# Mutating a minibinder against bacterial orotate phosphoribosyltransferase

The target is a bacterial orotate phosphoribosyltransferase.

Target sequence: MRAELLSLVKEKSYEQREVTLASGRKSDFYVDGKQTSLHPRGAYLAGRLFFELLREFGEVDAVGGPTLGADPLVTSIALVSSLEGRELPAFIVRKEPKGHGTRRWIEGRKNLPEKAKVVVVEDVVTTGGSGLVAVDRIEEEGFEVVGMMALVDREEGAREAIEERGLPFRALFTKSQVRG

Starting minibinder sequence: GEREKFIAELRKILKKAIRQFEKSEKNKGDPKAEKKYYRYARRAIRWAYRVVVIPDPDDEENKKILKLLKAVIDAKDKKEFKKALEKLRKKVLN

Modelled complex:
Amino acid sequence: MRAELLSLVKEKSYEQREVTLASGRKSDFYVDGKQTSLHPRGAYLAGRLFFELLREFGEVDAVGGPTLGADPLVTSIALVSSLEGRELPAFIVRKEPKGHGTRRWIEGRKNLPEKAKVVVVEDVVTTGGSGLVAVDRIEEEGFEVVGMMALVDREEGAREAIEERGLPFRALFTKSQVRG
Amino acid sequence: GEREKFIAELRKILKKAIRQFEKSEKNKGDPKAEKKYYRYARRAIRWAYRVVVIPDPDDEENKKILKLLKAVIDAKDKKEFKKALEKLRKKVLN
């Protein structure tokens, strides 16, 4: 499964082409995780591999992540969990809160137990910034974040930033593995 | 071996927890920052307890380390946390 998913990421998500980063530096590594996560085989393989990877985080009650990149991935994990008979709800972290007076960040909240232990999922991480914002939003809602996962880690400081905040981090693939 | 991997991983995470707790202590004049760094320290200890694989669970030294980890997790306030963390630090980091 892992080798097949890596091949699909290389074929569908990765392109060796020149891009200019926000810093002004040039890179030849372009990756769009949605080309894999919205592919039928990619959704299945990612769901399976992430579901197995969850064992590394101890007890987990739900998976979620910042919209939009995480949405298909957490849905795939929830689907696999239902097929395995070990149901694991998914949720989505909004970009903007909803509701007057009380900020609400979480879509799918009704399915989550009180004080749920959750893992944050992303498709591609660079610095970890967006995922760590999602961590803050989830904790504001009363849930406990126990770790973070990603489809692709670009090896641009995300692991260090996440671990510095006291959270384990795992990626299915690194930039080095995708390029190689 | 497996014991060396266990101790190395625990030391790595414990150093992160101590660094975050020291930041919390340095920021007592800023309650928001103090609480933030204390939360990060607590998260790191829970991380260690959830995921660090303990070889030979019947070994008396390994049982002692687990007991010290649990004491940090179960600490009811920052004062208890500090005391428990110091005992764990001495045992693991010497």
């Amino acid at each position: 499964m892992r080798a097949e998913l890596l091949s699909l990421v290389k074929e569908k998500s990765y392109e060796q082409r020149e891009v200019t980063l926000a810093s002004g530096r040039k890179s030849d590594f372009y990756v769009d995780g949605k080309q894999t996560s919205l592919h039928p085989r990619g959704a299945y393989l990612a769901g399976r591999l992430f579901f197995e990877l969850l064992r590394e985080f101890g007890e987990v009650d739900a998976v979620g992540g910042p919209t939009l990149g995480a949405d298909p991935l957490v849905t795939s994990i929830a689907l696999v969990s239902s097929l395995e008979g070990r149901e694991l709800p998914a949720f989505i972290v909004r970009k903007e809160p909803k509701g007057h007076g009380t900020r609400r960040w979480i879509e799918g909240r009704k399915n989550l137990p009180e004080k749920a232990k959750v893992v944050v999922v992303e498709d591609v991480v660079t610095t970890g910034g967006s995922g760590l914002v999602a961590v803050d939003r989830i904790e504001e809602e009363g849930f406990e974040v126990v770790g973070m996962m990603a489809l692709v880690d670009r090896e641009e400081g995300a692991r260090e930033a996440i671990e510095e905040r006291g959270l384990p981090f795992r990626a299915l693939f690194t930039k080095s593995q995708v390029r190689g | 071996g497996e014991r060396e991997k266990f101790i190395a991983e625990l030391r790595k995470i414990l150093k992160k927890a101590i660094r975050q707790f020291e930041k919390s202590e340095k920021n007592k004049g800023d309650p928001k920052a103090e609480k933030k760094y204390y939360r990060y320290a607590r998260r790191a200890i829970r991380w260690a307890y959830r995921v660090v694989v303990i070889p030979d669970p019947d070994d008396e030294e390994n049982k002692k380390i687990l007991k010290l980890l649990k004491a940090v997790i179960d600490a009811k306030d920052k004062k208890e946390f500090k005391k428990a963390l110091e005992k764990l630090r001495k045992k693991v980091l010497n």

Every structure and binding outcome described here is a computational prediction, and none comes from an assay.

## Trial 1: Arg43Gln + Arg46Lys

Both mutations replace arginines in the binder's second helix. Their original contacts are unknown, because the starting design cannot be placed reliably on the target.

The variant is predicted to bind worse, so the starting design remains the incumbent, the best design so far. The variant's placement is also uncertain, leaving no contacts to explain the loss.

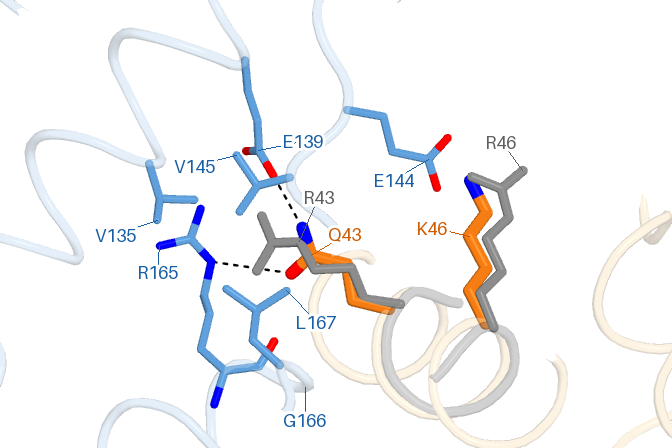
Arg43Gln + Arg46Lys near the target's Glu139, Glu144 and Arg165, with old side chains in gray, new ones in orange and target residues in blue. In every panel, a dashed line is a polar contact in that particular model; the text goes by what most predictions agree on, which may be fewer bonds.

## Trial 2: Lys16Ile

Lys16, in the binder's first helix, has no dependable contacts to go by. Isoleucine replaces its long, charged side chain with a branched hydrophobic one.

The result is a large predicted gain, and Lys16Ile is carried forward in the new incumbent. The binder now takes a defined position, with Ile16 resting against the target's Glu163 and Glu164. Glutamates have nonpolar carbons beneath their charged tips, and a compact hydrophobic group probably fits these better than a flexible lysine does.

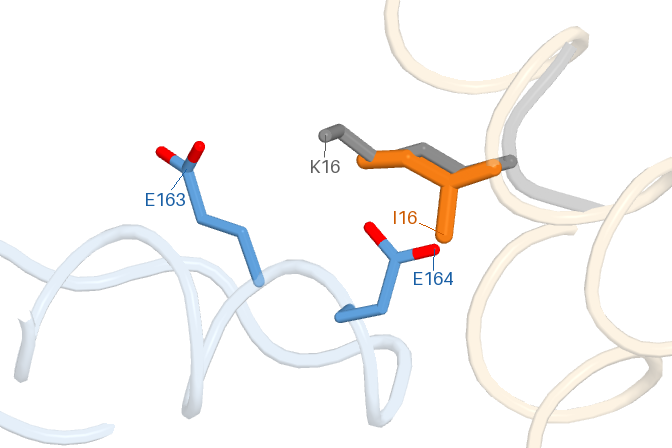
Lys16Ile beside the target's Glu163 and Glu164.

## Trial 3: Ile16Arg

This mutation puts a positive charge back at binder position 16, where isoleucine lies against the target's Glu163 and Glu164.

Predicted affinity falls sharply. Arg16 touches Glu163 and forms a salt bridge with it, but leaves Glu164 and sits near the target's positive Arg159. The binder's Lys12 moves away from Arg159 and loses its own bridge to Glu163. The new ion pair seems a poor exchange for snug packing, even on an acidic patch.

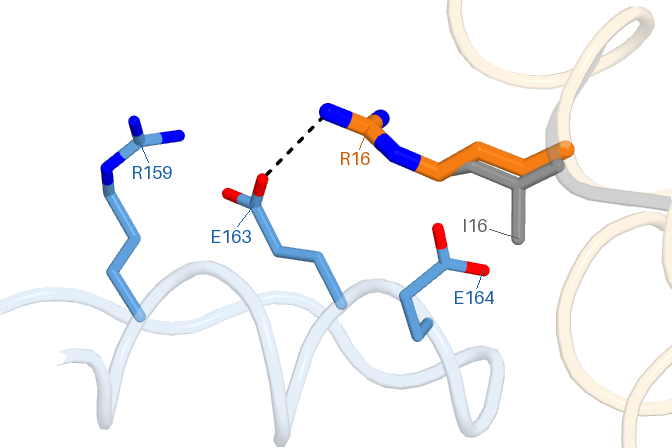
Ile16Arg with the target's Arg159, Glu163 and Glu164.

## Trial 4: Tyr40Phe + Arg43Gly

In the binder's second helix, Tyr40 leans on the target's Arg165. Its neighbor Arg43 forms a salt bridge with the target's Glu139, hydrogen-bonds to the Arg165 backbone and lies across the loop residues Gly166 and Leu167.

The pair is expected to reduce affinity greatly, and the binder no longer settles in a reliable position. Glycine removes the whole arginine side chain and tends to destabilize helices, making it the likelier cause, though the missing tyrosine hydroxyl may also matter.

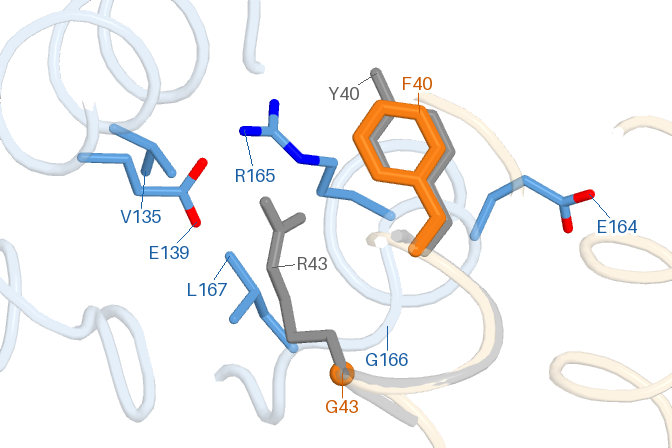
Tyr40Phe + Arg43Gly near the target's Glu139, Arg165, Gly166 and Leu167.

## Trial 5: Arg43Asn + Arg89Lys

The binder's Arg43, which spans the target's Glu139 and residues 165 to 167, becomes a short, neutral amide. Arg89, in the binder's fourth helix, has no lasting contact with the target.

Predicted affinity is about unchanged, and the incumbent stays. Asn43 gives up the salt bridge but keeps the Arg165 backbone hydrogen bond and the packing against Gly166 and Leu167, while Lys89 remains off the interface. The binder's Tyr40 gains a hydrogen bond to Arg165, and its Gln20 stops packing against the target's Glu164. Position 43 apparently can do without a charge.

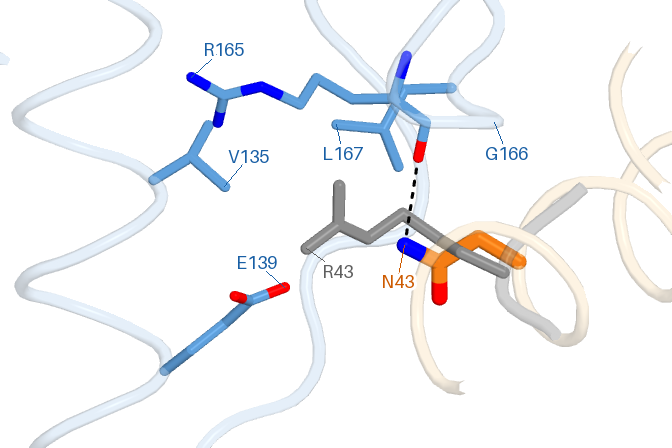
Arg43Asn with the target's Glu139, Arg165, Gly166 and Leu167.

## Trial 6: Ile16Leu + Arg19Phe

Both sites lie in the binder's first helix. Ile16 sits against the target's Glu163 and Glu164, and Arg19 forms a salt bridge with Glu164.

This variant is predicted to bind much worse. Leu16 only grazes Glu163, Phe19 finds no steady partner, and the binder's Gln20 loses hydrogen bonding and packing with Glu164. Releasing Glu164 probably accounts for the loss, but leucine's different shape and the missing charge cannot be told apart as causes.

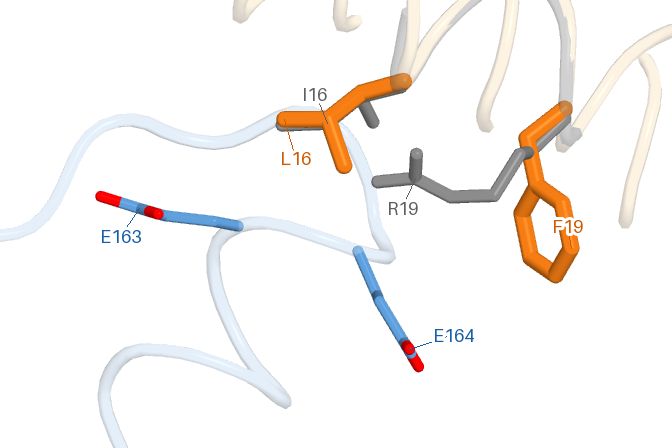
Ile16Leu + Arg19Phe beside the target's Glu163 and Glu164.

## Trial 7: Tyr40Ile + Trp47His

These mutations replace aromatic residues in the binder's second helix. Tyr40 contacts the target's Arg165, while Trp47 covers Glu163 and the loop formed by Gly166, Leu167 and Pro168.

A large predicted loss follows, and the binder's placement becomes uncertain. Isoleucine lacks a flat ring to lay along an arginine, and histidine is smaller and more polar than tryptophan, so either could undermine the packing.

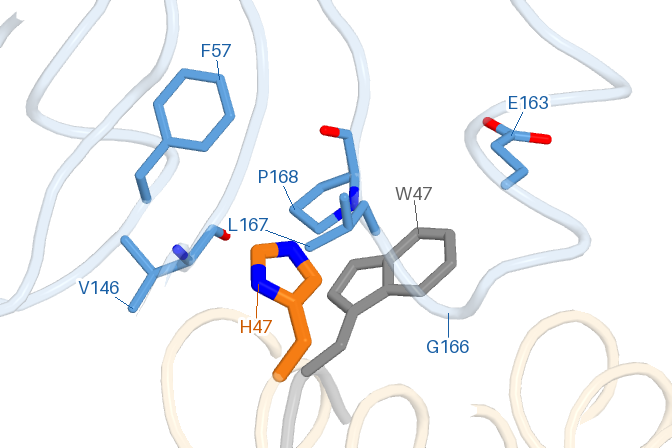
Trp47His laid onto the incumbent's pose, with the target's Glu163, Gly166, Leu167 and Pro168.

## Trial 8: Glu86Lys

This mutation reverses a charge in the binder's fourth helix, where Glu86 makes no persistent contact with the target.

The variant is predicted to bind about as well as the incumbent and is not kept. Lys86 also stays clear of the target, which probably explains why the charge matters so little.

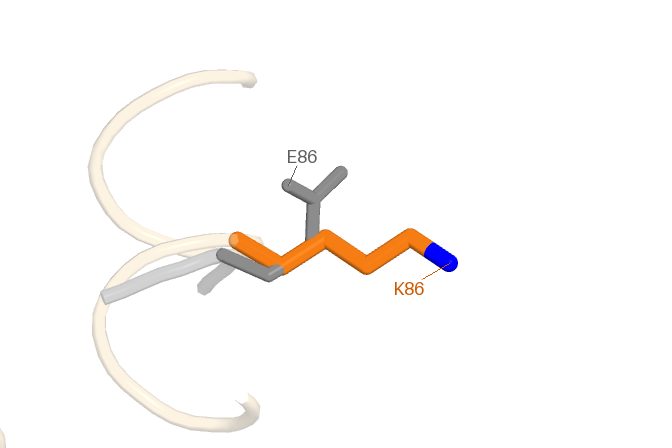
Glu86Lys, with no target residue close enough to be drawn.

## Trial 9: Arg39Gln

Arg39, in the binder's second helix, just brushes the target's Glu139. Glutamine is shorter and uncharged but still polar.

The mutation is expected to leave affinity much the same, so the incumbent stands. Gln39 hydrogen-bonds to Glu139. Elsewhere, the binder's Glu9 gains a salt bridge with the target's Arg170, and its Gln20 loses packing against Glu164. Such shifts show that a new polar contact need not bring a predicted gain.

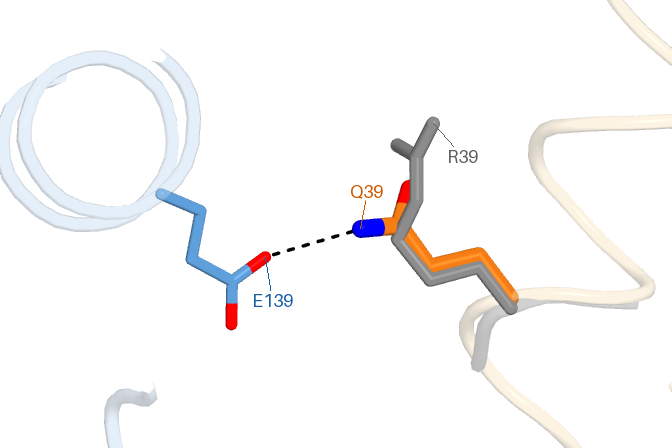
Arg39Gln beside the target's Glu139.

## Trial 10: Ser24Ala + Arg43Asn

Ser24, in the binder's first helix, has no regular target partner. Arg43 reaches the target's Glu139, the Arg165 backbone, Gly166 and Leu167.

There is no appreciable predicted change, and neither mutation is retained. Ala24 stays off the interface. Asn43 keeps the backbone hydrogen bond and the Gly166 contact, though not those with Glu139 or Leu167. Among other shifts, the binder's Tyr40 hydrogen-bonds to Arg165 and its Glu9 pairs with the target's Arg170. Both Asn43 variants preserve the backbone bond, suggesting that it matters more than the salt bridge.

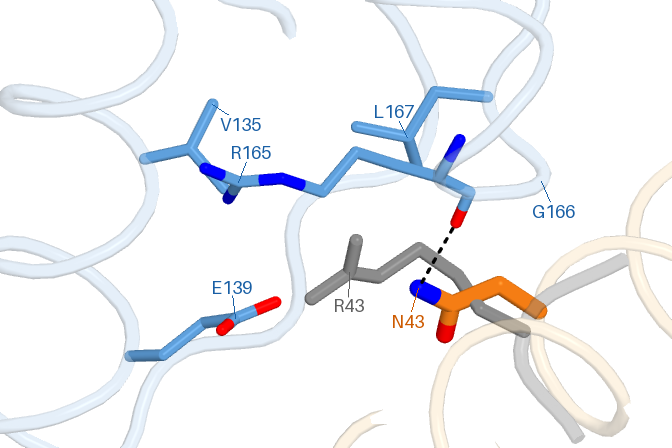
Arg43Asn near the target's Glu139, Arg165, Gly166 and Leu167.

## Trial 11: Arg19Glu + Gln20Arg

Both binder residues hold the target's Glu164. Arg19 forms a salt bridge, while Gln20 lies against it and hydrogen-bonds to its side chain and backbone.

Predicted affinity falls steeply. Glu19 makes no steady contact and Arg20 scarcely reaches Glu164, although the binder's Tyr40 gains a hydrogen bond to the target's Arg165. Moving the positive charge one position along fails to recreate the salt bridge, and the new acid may repel Glu164. Either mutation could contribute.

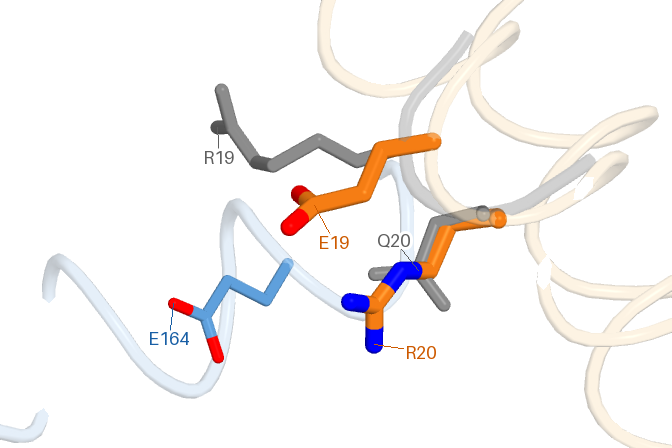
Arg19Glu + Gln20Arg beside the target's Glu164.

## Trial 12: Arg39Asn + Tyr40Asp

The binder's Arg39 makes only glancing contact with the target's Glu139, and Tyr40 rests on the target's Arg165. Both become short polar residues.

The variant is predicted to bind far worse and has no dependable position on the target. Aspartate could in principle pair with Arg165, but it lacks the ring's packing surface. Since position 39 tolerates glutamine, suspicion falls mainly on Tyr40Asp, though asparagine and aspartate are both poor helix formers.

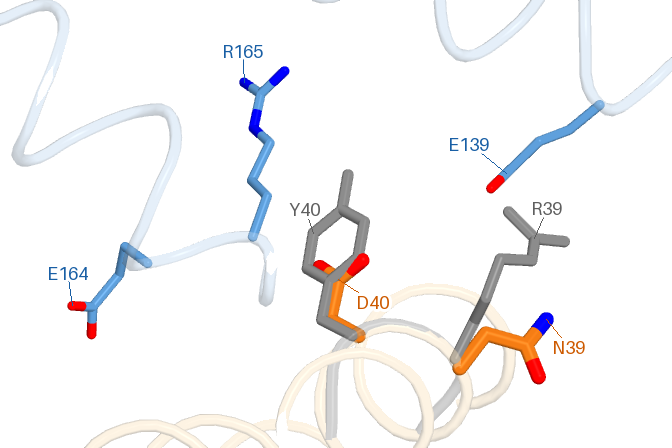
Arg39Asn + Tyr40Asp laid onto the incumbent's pose, near the target's Glu139, Glu164 and Arg165.

## Trial 13: Arg43Leu

Here the binder's Arg43 changes alone, trading its polar links to the target's Glu139 and Arg165 backbone, and its contact with Gly166 and Leu167, for a purely hydrophobic side chain.

The predicted loss is large, and no reliable binding arrangement emerges. Leucine is similar in size to the tolerated asparagine but cannot hydrogen-bond through its side chain. It may cover the Arg165 backbone while leaving that polar group without a partner.

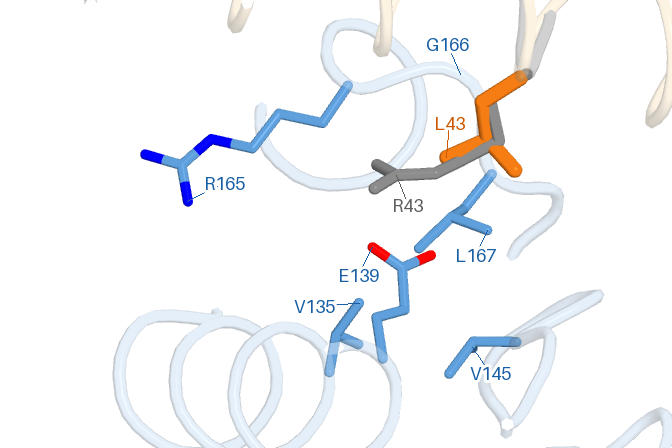
Arg43Leu laid onto the incumbent's pose, with the target's Glu139, Arg165, Gly166 and Leu167.

## Trial 14: Ala44Asn

Ala44, in the binder's second helix, lightly touches the target's Gly166. Asparagine adds bulk and polarity.

This single mutation is expected to reduce affinity severely, and the binder's position becomes unresolved. The helix probably passes so close to the target's loop that only a small side chain fits, although asparagine could also weaken the helix itself. A faint contact can mark a tight space.

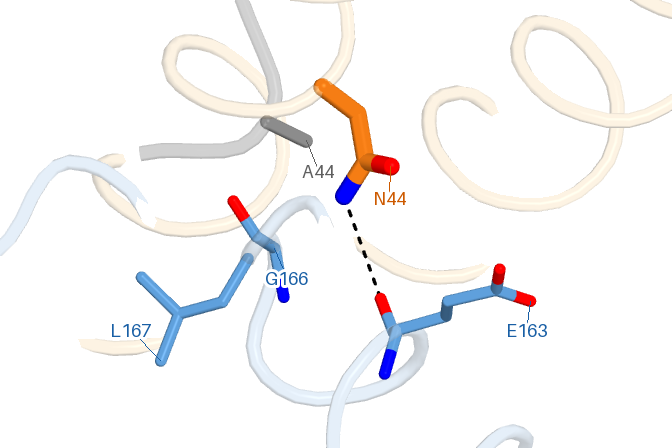
Ala44Asn near the target's Glu163, Gly166 and Leu167.

## Trial 15: Ile16Thr + Arg50His

The binder's Ile16 contacts the target's Glu163 and Glu164. Arg50, in the binder's second helix, forms a salt bridge with the target's Glu144 and lies against Val146.

The pair is predicted to bind worse. Thr16 retains only the Glu164 contact. His50 turns to the target's Phe57 and hydrogen-bonds to the Gly58 backbone, while the binder's Lys23 gains a salt bridge with Glu164. These additions apparently fall short of replacing what is lost, but neither mutation can be singled out.

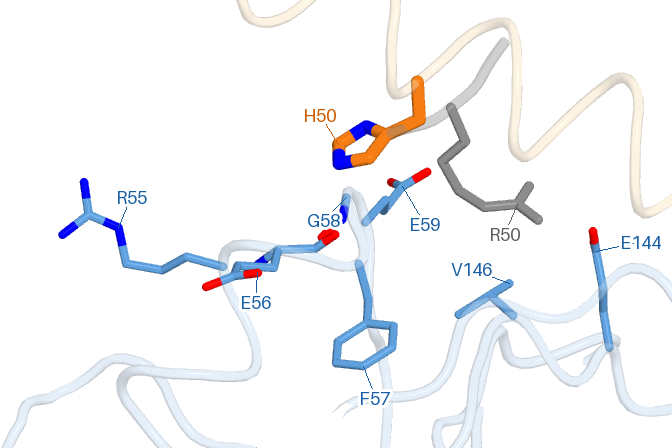
Arg50His with the target's Phe57, Gly58, Glu144 and Val146.

## Trial 16: Arg46Glu

Arg46, in the binder's second helix, forms a salt bridge with the target's Glu144. Glutamate reverses its charge.

Predicted affinity holds roughly level, and the incumbent is unchanged. Glu46 now sits near the like-charged Glu144, so the contacts alone would suggest a penalty. The original bridge may be worth little, as is common for ion pairs exposed to water.

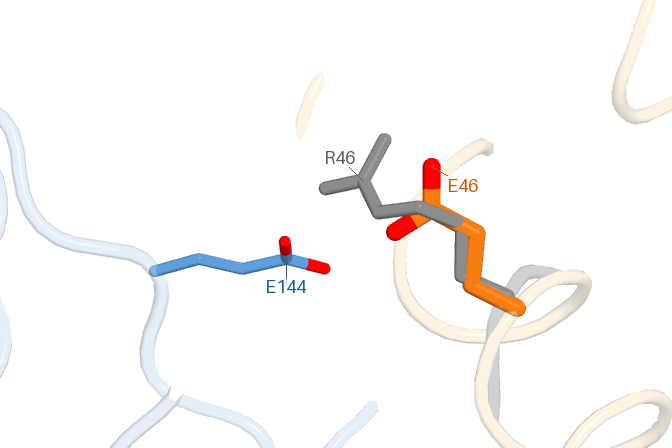
Arg46Glu beside the target's Glu144.

## Trial 17: Arg39His + Trp47His

The binder's Arg39 skims the target's Glu139, while Trp47 spreads over the target's Glu163, Gly166, Leu167 and Pro168.

The outcome is a large predicted loss. His39 packs against Glu139 and hydrogen-bonds to it, but His47 reaches only Pro168, and the binder's Arg43 loses contact with Gly166. Reduced coverage of the loop is the likely reason. Both variants containing Trp47His fare badly, although neither tests it alone.

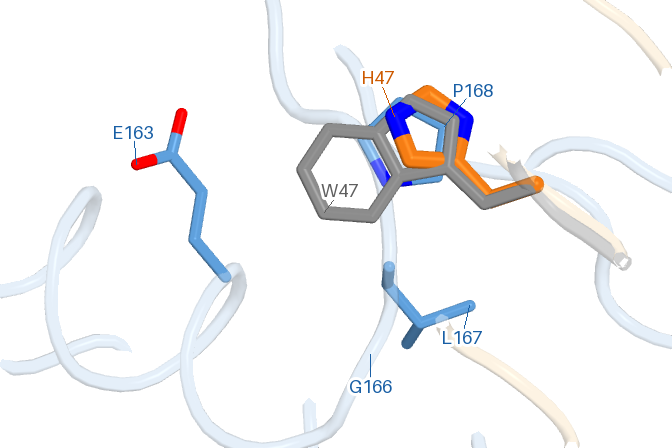
Trp47His with the target's Glu163, Gly166, Leu167 and Pro168.

## Trial 18: Lys32Glu + Pro55Phe

Lys32 and Pro55 lie toward opposite ends of the binder's second helix, and neither has a sustained contact with the target.

Predicted affinity rises markedly, and both mutations enter the new incumbent. Glu32 and Phe55 also stay off the target, and the binder's Gln20 loses its packing against Glu164, so these contacts do not explain the gain. Removing a proline might steady the helix, and an acid near a helix's start can do likewise, but neither effect is isolated.

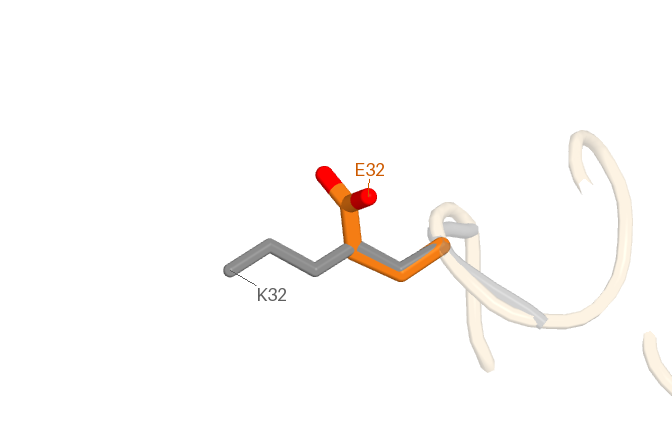
Lys32Glu, with no target residue near enough to be drawn.

## The final design and what the target wants

The best design overall carries Lys16Ile + Lys32Glu + Pro55Phe. It is predicted to bind far better than the starting design, with a confidently modelled interface.

Final sequence: GEREKFIAELRKILKIAIRQFEKSEKNKGDPEAEKKYYRYARRAIRWAYRVVVIFDPDDEENKKILKLLKAVIDAKDKKEFKKALEKLRKKVLN

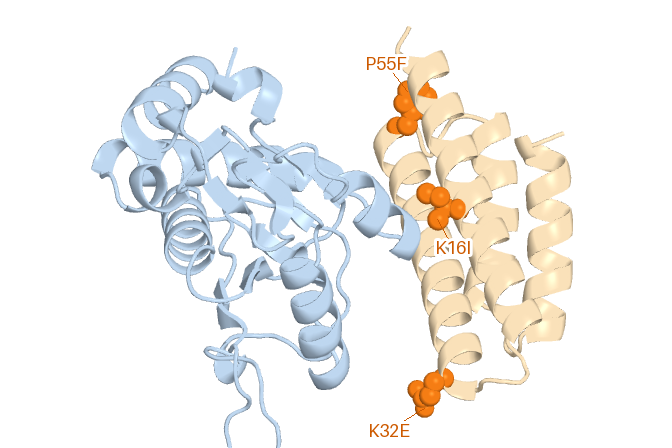
The whole final complex, with the target in pale blue, the binder in pale orange and side chains that differ from the start as orange spheres.

The predictions favor a binder that grips the target from Glu163 to Pro168, where a helix runs into a loop. On the binder's first helix, they favor isoleucine at 16 against Glu163 and Glu164, with Arg19 and Gln20 supplying charge and hydrogen bonds to Glu164. On the second, they favor tyrosine at 40 against Arg165, a small residue at 44 beside Gly166 and a broad tryptophan at 47 over the loop. Position 43 appears to need a side chain that can hydrogen-bond to the Arg165 backbone, as arginine and asparagine do. The evidence for positions 19, 20, 40 and 47 comes only from paired mutations.

Around this core, the final model has salt bridges from the binder's Glu9, Lys12 and Arg39 to the target's Arg170, Glu163 and Glu139, respectively, and from Arg46 and Arg50 to Glu144. The charges at 39 and 46 look dispensable. Glu32 and Phe55 are favored together, for reasons that remain unclear.

The predictions argue against a long positive side chain at 16, leucine at 43, added bulk at 44, smaller replacements for the aromatic rings at 40 and 47, and changes that release the target's Glu164. Close fit and backbone hydrogen bonding appear to count for more on this surface than extra charge pairs.